The target is the secretion system C-terminal sorting domain-containing protein from Flavipsychrobacter stenotrophus.

Target sequence: MNDVTIIPNPAHNIISVQVTNSNTNGTVELINTIGQLVGKQAISSGTTSMDISALPTGLYIAVVHVNGAMVVKKVQKL

Starting nanobody, numbered sequentially along the chain: QVQLVESGGGSVQAGGSLRLSCAASGYTYSIVGMAWFRQAPGKGDERVAVIFLFVDVTNYADSVKGRFTISQDNAKNTVYLQMNSLKPEDTALYYCASRVLRAYEEEPYNWGQGTQVTVSS

In silico complex, binder last:
């Protein structure tokens, strides 16, 4: 339904959250594999950058709430 | 406004198996993960297993790894904990939590009453 892309993946320091619906506002939340919230940022249509340089290397789950919907992506931090 | 109901507890001899269920109802569309916790008498809570819905990512406490499996029923907002090769030290009140913990500072927002598991030697 909503096209949400998170790049690069894997990522070192910065991820870009891309949403193609021009009328959409929302949030992205990053969660580690034990369920702790480790990052949160507002997003708008187009591209939003999120700095992950402080996060340890590992797998993270990105939860994107946009336009009343939830999109979940895996993010590999290097 | 999420309500969680655990079931499937009971008494079993060491080496046995039990399957716990956690059914979520109410405002469930905001749930991104579910976790099982346990509390033995006189001890703090231990996070036993976590599952992240939609991406099939799981995590287990070392004490249960290889013996317990967390899984989900996509159609019904139900999460299961299959517990095999049970030991007396697994005796505890088991409860589920719907909102995964935020970094370091937050307790689970919603949990059920729990279901007792008792493992006799």

Nothing here is measured in the lab: all structures are computed, and each effect is judged from the predicted interface.

## Mutant 1: A103Y

In the model, A103Y appears to be neutral for binding. The alanine, in CDR3, has no consistent contact with the target, and the tyrosine only grazes target H65. Binder N59 gains a hydrogen bond to target T33, but the new ring finds little to rest on. The starting design stays.

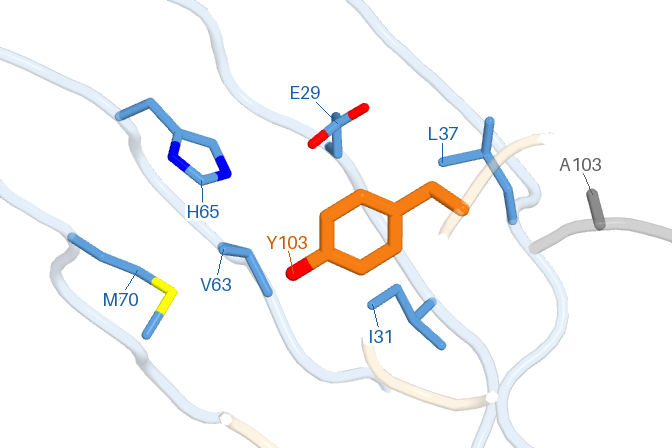
A103Y near target E29, V63 and H65, with the old binder overlaid on the new pose, the old side chain gray, the new one orange and target residues blue. Only one of the repeated predictions is pictured each time, with dashes for its possible hydrogen bonds; a bond that most other predictions lack is treated as absent in the text.

## Mutant 2: L53I and R102N

L53I with R102N is likely neutral for binding, relative to the starting design. In CDR2, L53 brushes target V72, while isoleucine makes no lasting contact. In CDR3, asparagine removes a positive charge close to target K40 and lightly touches target H65. Relieving that repulsion brings no evident gain in this pair, and neither mutation is kept.

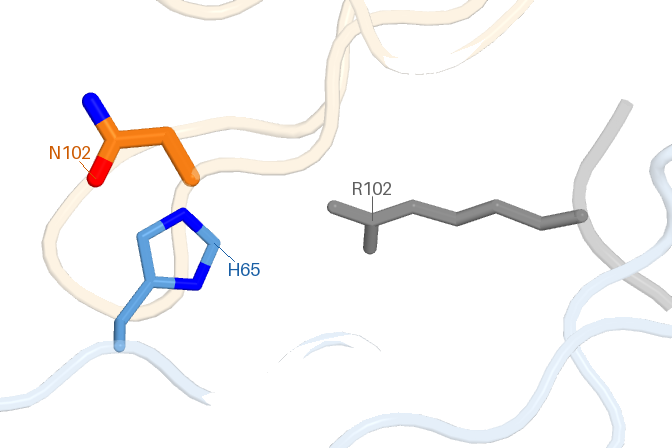
R102N beside target H65, with the old binder overlaid on the new pose.

## Mutant 3: F54K

Taken alone, F54K may well bind more tightly than the starting design, according to the prediction. This CDR2 residue lies against target M70 and V72 both before and after, so the lysine's hydrocarbon stem seems able to stand in for the ring. Binder R99 also begins to pack against target I31, which may contribute, though the contacts at 54 do not explain the gain. This becomes the best design so far.

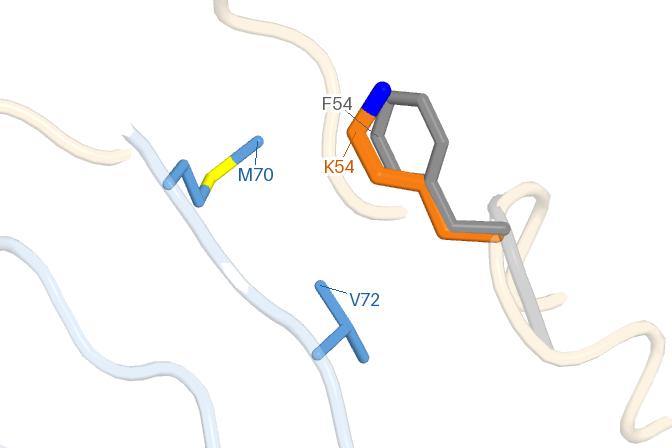
F54K with target M70 and V72.

## Mutant 4: S30G, V100R and L101Y

Swap in S30G, V100R and L101Y, and the nanobody is predicted to end up a stronger binder. Position 30 in CDR1 still just reaches target M70, and position 100 in CDR3 has no steady contact either way. The visible change is at 101. Leucine rests on target E29 and V63, whereas tyrosine lies against I31 and hydrogen bonds to the backbone of G35, while its own backbone bonds to H65.

Binder A103 and Y104 also settle onto target T27, and binder E106 bonds to the backbone of target L37. Binder K54 and R99 lose their packing with target M70 and I31, respectively. Tyrosine's mix of ring and hydroxyl is a plausible source of the gain, but the three mutations are not separated. All are carried forward.

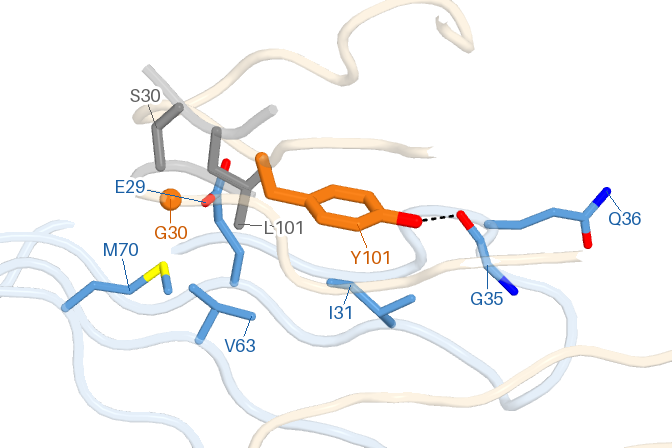
L101Y and S30G with target E29, I31, G35, V63 and M70.

## Mutant 5: F52K and V55I

For F52K with V55I, the predicted verdict is a large loss. In the best design so far, these CDR2 residues cover target I31, T33, G35 and I61 (from F52) and V72, K73 and K74 (from V55). The mutant has no reliable docked position, so its contacts cannot be read. Putting a charge on F52's largely nonpolar patch seems more disruptive than lengthening a valine, although either could contribute. Both are dropped.

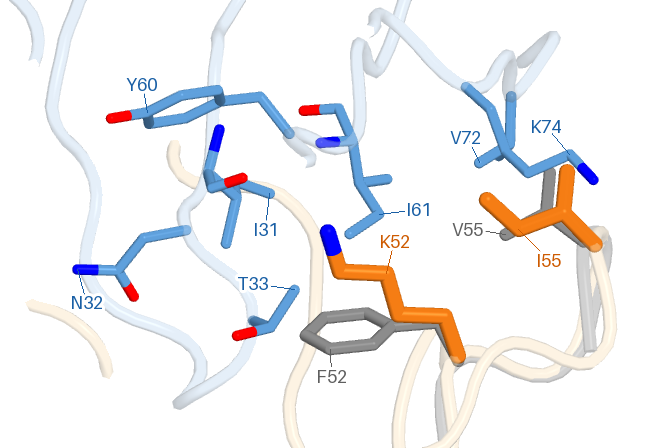
F52K and V55I overlaid on the earlier design's pose, near target I31, T33, I61, V72 and K74.

## Mutant 6: Y29F and F52E

With Y29F and F52E, predicted affinity falls sharply. Binder Y29, in CDR1, only skims target G68, A69 and M70, while F52 is well packed. Again the model cannot place the binder with confidence. Both charges have now fared badly at 52, each alongside a conservative mutation, which suggests that the patch around target I31 and I61 needs a hydrophobic partner. The pair is discarded.

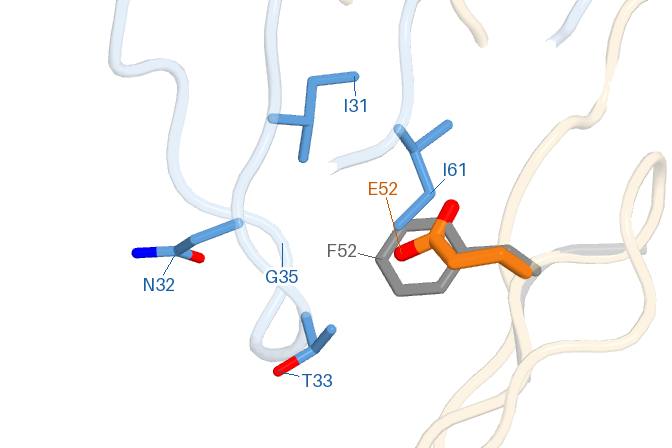
F52E overlaid on the earlier design's pose, near target I31, T33, G35 and I61.

## Mutant 7: V55R, R99P and Y101F

In the model, V55R, R99P and Y101F together appear to compromise binding severely. No trustworthy pose emerges, and each mutation offers a possible reason. Arginine at 55 brings a positive charge to where valine meets target K73 and K74. Binder R99 and Y101 both hydrogen bond to the backbone of target G35, and neither proline nor phenylalanine has a side chain that can do so. None is kept.

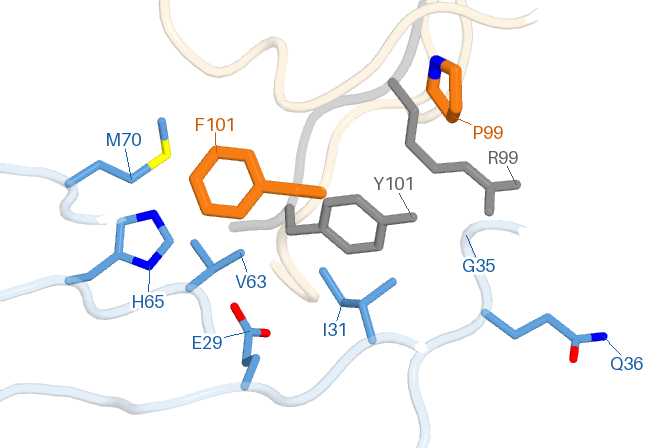
Y101F and R99P overlaid on the earlier design's pose, near target E29, I31, G35 and H65.

## Mutant 8: R102S and A103F

R102S with A103F is likely beneficial for predicted binding, relative to the best design so far. Position 102 stays peripheral: arginine brushes target E29 and H65, and serine only E29. At 103, alanine reaches just target T27, but phenylalanine spreads over T27, K40, Q41 and A42, and its backbone hydrogen bonds to E29 and K40.

Binder Y101, Y104 and E106 give up contacts with target H65, T27 and L37, respectively. A ring at 103 made little difference in mutant 1, so its value probably depends on the surrounding loop, perhaps on Y101 or the smaller residue at 102. Both mutations are carried forward.

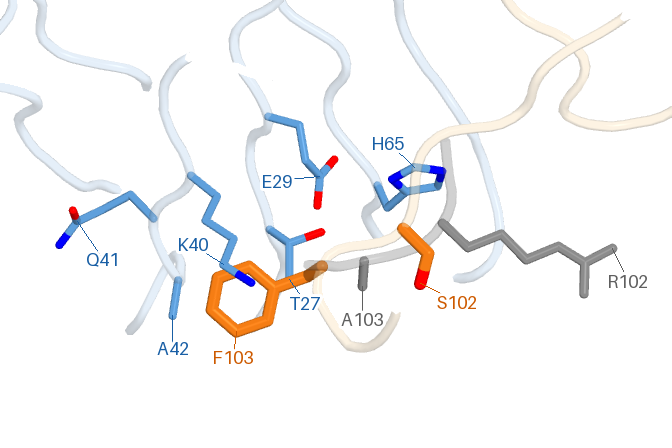
A103F and R102S with target T27, E29, K40, Q41 and A42.

## Mutant 9: Y29S and Y101F

Taken together, Y29S and Y101F may well bind less tightly than the best design so far, the model suggests. Serine at 29 loses the tyrosine's hydrogen bond to the backbone of target G68 and merely grazes M70. Without its hydroxyl, the ring at 101 loses its bond to target G35 and its packing on I31 and G35, and only skims E29, V63 and H65.

Binder F103 also loses its hold on target Q41 and A42 and its backbone bond to K40. The Y101 hydroxyl may therefore help position the loop, though Y29S could share the blame. Both tyrosines stay.

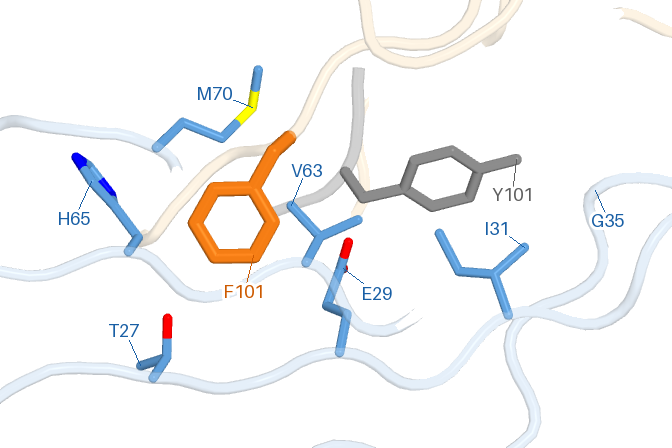
Y101F with target E29, I31, G35, V63 and H65.

## Mutant 10: S102I and Y104E

Swap in S102I and Y104E, and the nanobody is predicted to be a much weaker binder. The contacts do not explain this. Position 102 goes from a light touch on target E29 to a backbone hydrogen bond with it, binder Y101 regains its bond to target H65, and neither residue at 104 has a steady contact. Added negative charge near target E29 or an altered loop shape could be responsible. The mutations are dropped.

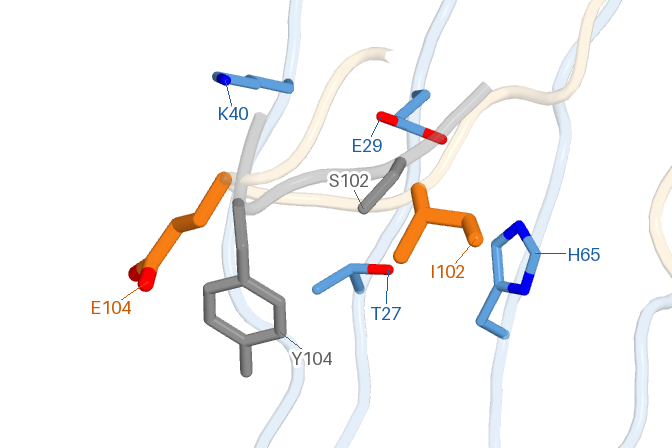
S102I and Y104E with target T27, E29, K40 and H65.

## Mutant 11: R99L and F103R

For R99L with F103R, the predicted verdict is a loss. Leucine at 99 cannot keep the hydrogen bond to target G35 and only brushes that residue. Arginine at 103 loses the ring's broad packing and both backbone bonds, leaving a glancing contact with target K40, which carries the same charge. Binder V57 gains packing on target I61, and binder Y101 on target E29 and L37, apparently too little to compensate. Neither mutation is kept.

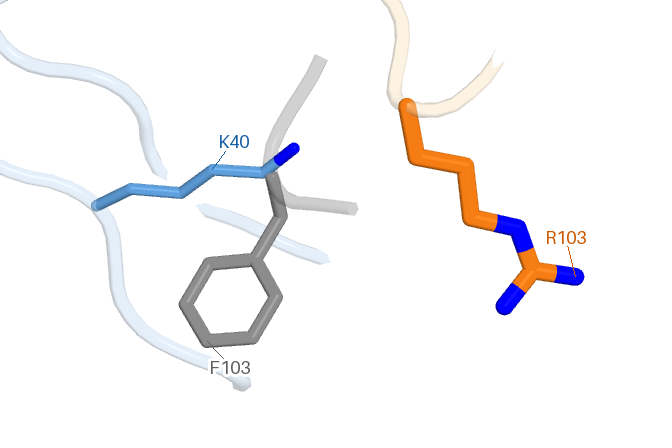
F103R beside target K40, with the old binder overlaid on the new pose.

## Mutant 12: G30R

With G30R, predicted affinity decreases. Like glycine, the arginine only grazes target M70, and the larger changes are elsewhere. Binder R99 gains a salt bridge to target E29 and packing on I31, and binder V57 meets target I61. Binder Y101, however, loses both its packing on target I31 and its bond to G35. In this setting the arginine seems to unsettle CDR3 without finding a partner of its own. Glycine stays.

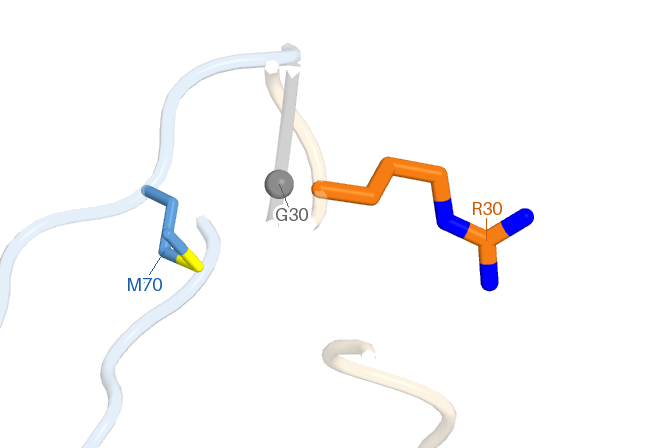
G30R beside target M70.

## Mutant 13: G30A and F103H

In the model, G30A with F103H appears to compromise binding badly. Alanine at 30 keeps the same faint contact with target M70. Histidine at 103 only skims target T27 and H65, losing the packing across K40, Q41 and A42 and both backbone bonds.

Binder Y101 trades target I31 and G35 for a hydrogen bond to T27, while binder K54 and R99 regain packing on target M70 and I31, respectively. The smaller, more polar ring may cover this surface poorly, but Y101 also shifted with G30R alone, so G30A cannot be cleared. Both are discarded.

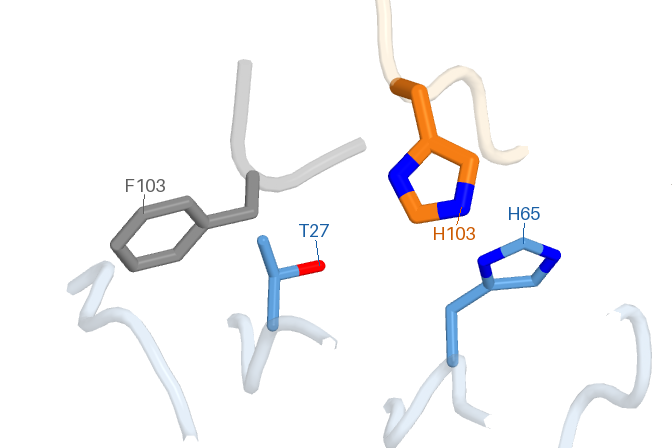
F103H near target T27 and H65, with the old binder overlaid on the new pose.

## Mutant 14: G33L and F103Y

G33L with F103Y is likely beneficial for predicted binding, relative to the best design so far. In CDR1, leucine at 33 lightly touches target G35, where glycine had no steady contact, and binder F52 stops packing there. Tyrosine at 103 keeps target T27 and K40, including the backbone bond to K40, but not E29, Q41 or A42. These contacts do not account for the gain; leucine might help by making the loop less flexible. Both mutations are carried forward.

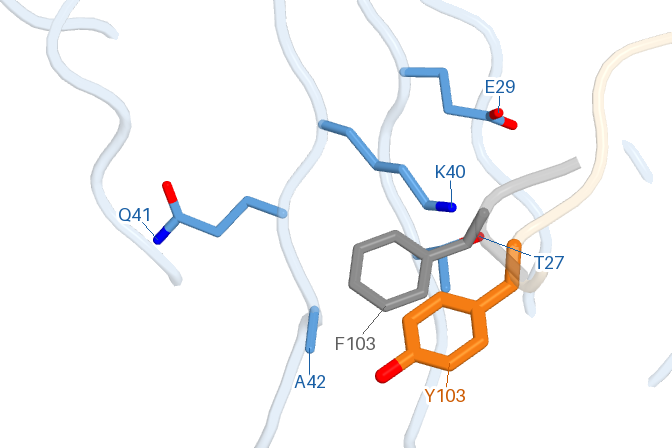
F103Y with target T27, E29, K40, Q41 and A42.

## Mutant 15: K54Y and V55D

Taken together, K54Y and V55D may well bind less tightly than the best design so far, by the model's estimate. Tyrosine at 54 covers target M70 and V72, as the lysine does in that design. Aspartate at 55 keeps target K74 but loses V72 and K73, and forms no salt bridge despite the neighboring lysines. That site probably suits nonpolar packing better than charge pairing.

Binder Y103 also loses its backbone bond to target K40 while picking up G26 and H65, and binder E106 meets target L37. Neither mutation is kept.

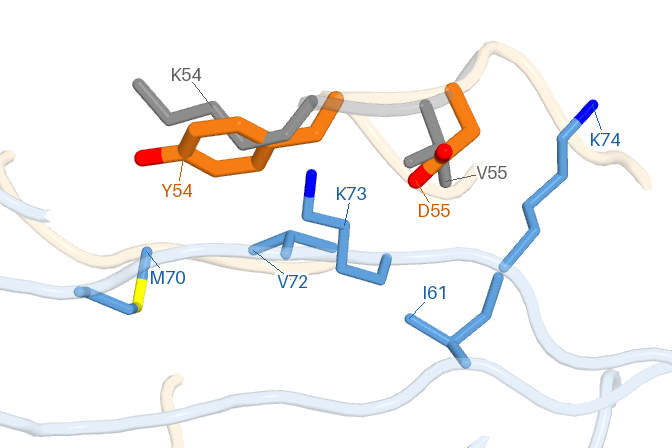
V55D and K54Y with target M70, V72, K73 and K74.

## Mutant 16: G30R

Swap in G30R on the present background, and the nanobody is predicted to end up a stronger binder. The arginine now hydrogen bonds to target H65, where glycine only brushed M70. Binder Y29, Y101 and Y104 gain packing on target M70, E29 and T27, respectively, and Y101 keeps its bond to target G35.

The same mutation was unfavorable in mutant 12, and the two backgrounds differ only by G33L and F103Y. One or both presumably let the arginine reach a partner without displacing Y101. G30R is carried forward.

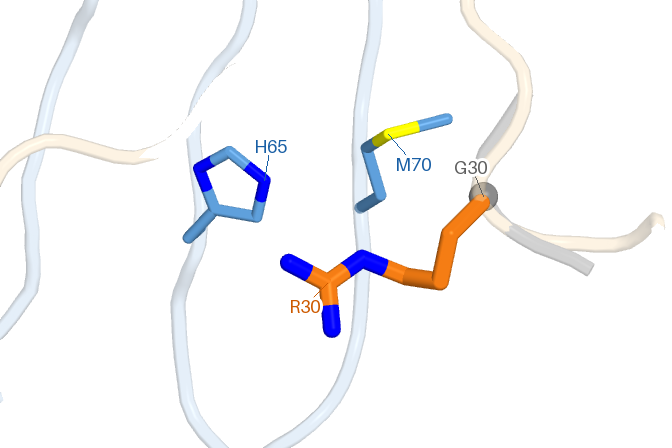
G30R with target H65 and M70.

## Mutant 17: Y103R

For Y103R, the predicted verdict is a loss. In the best design so far, the tyrosine spans target T27, K40, Q41 and A42, with backbone bonds to E29 and K40. Arginine keeps T27 and the bond to K40 and adds H65, but loses the rest. Binder Y29 and K54 also come away from target M70, and binder Y101 from target E29. A flexible cation beside target K40 seems a poor substitute for a flat ring, consistent with mutant 11. Tyrosine stays.

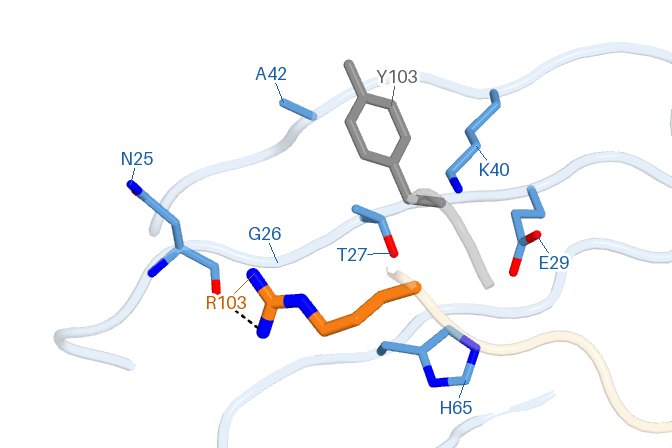
Y103R with target T27, E29, K40, A42 and H65.

## Mutant 18: R99L

With R99L, predicted affinity drops steeply. As in mutant 11, the hydrogen bond to the backbone of target G35 gives way to a faint touch, and this time no other mutation is involved. Binder Y29 also loses its packing and backbone bond with target M70, and binder Y103 leaves target Q41. The arginine probably anchors the binder in a way that a nonpolar side chain cannot, and it is retained.

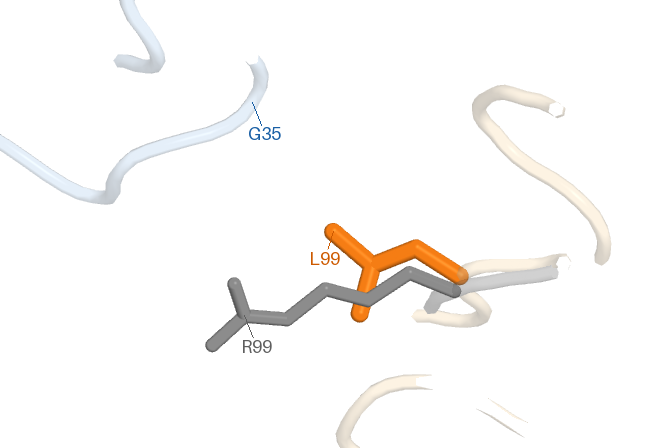
R99L beside target G35.

## Mutant 19: Y109W

In the model, Y109W appears to be neutral for binding. Both rings, late in CDR3, only graze target I34, so the extra bulk seems to add nothing at this edge of the interface. Y109 stays.

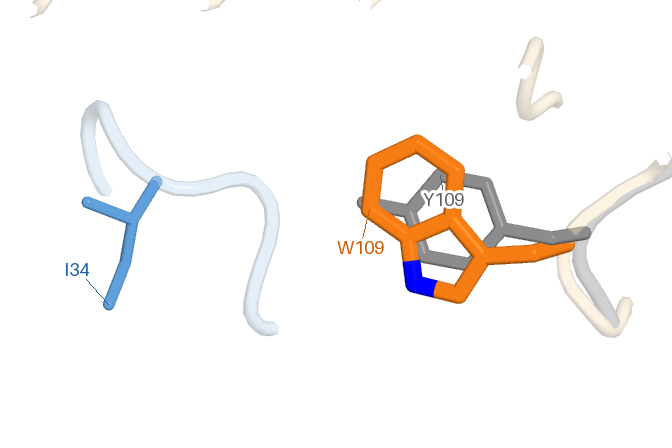
Y109W beside target I34.

## Final design

The best design overall is mutant 16, predicted to bind far better than the start, with a confidently modelled interface. Its differences from the starting nanobody are S30R, G33L, F54K, V100R, L101Y, R102S and A103Y.

Final sequence: QVQLVESGGGSVQAGGSLRLSCAASGYTYRIVLMAWFRQAPGKGDERVAVIFLKVDVTNYADSVKGRFTISQDNAKNTVYLQMNSLKPEDTALYYCASRRYSYYEEEPYNWGQGTQVTVSS

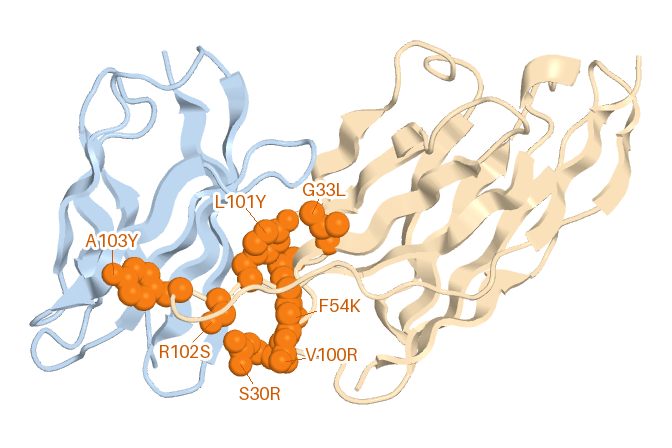
The final complex, with the target pale blue, the binder pale orange and the side chains that differ from the start as orange spheres.

## What the target wants

The predictions favor nonpolar packing from CDR2 across the target's strands. Binder F52 covers target I31, T33 and I61, and binder V55 covers target V72 to K74. Every mutant with a charge at either position fares worse, though each carries other mutations too. At binder 54, lysine is preferred to phenylalanine against target M70 and V72. Binder V32, R47, V57 and N59 also support the interface, but are never varied.

In CDR3, the predictions favor side chains that hydrogen bond to the backbone of target G35: arginine at 99, and tyrosine at 101, whose ring also covers target I31. Position 103 does best with phenylalanine or tyrosine across target T27 and K40 to A42, once the rest of the loop allows it. In CDR1, binder Y29 rests on target M70, and arginine at 30 helps, bonding to target H65, only in the background with L33 and Y103.

The predictions argue against leucine at binder 99 and arginine at 103. They also caution against losing the hydroxyl at 101, histidine at 103, and the pairing of I102 with E104, although these effects come from combined mutations.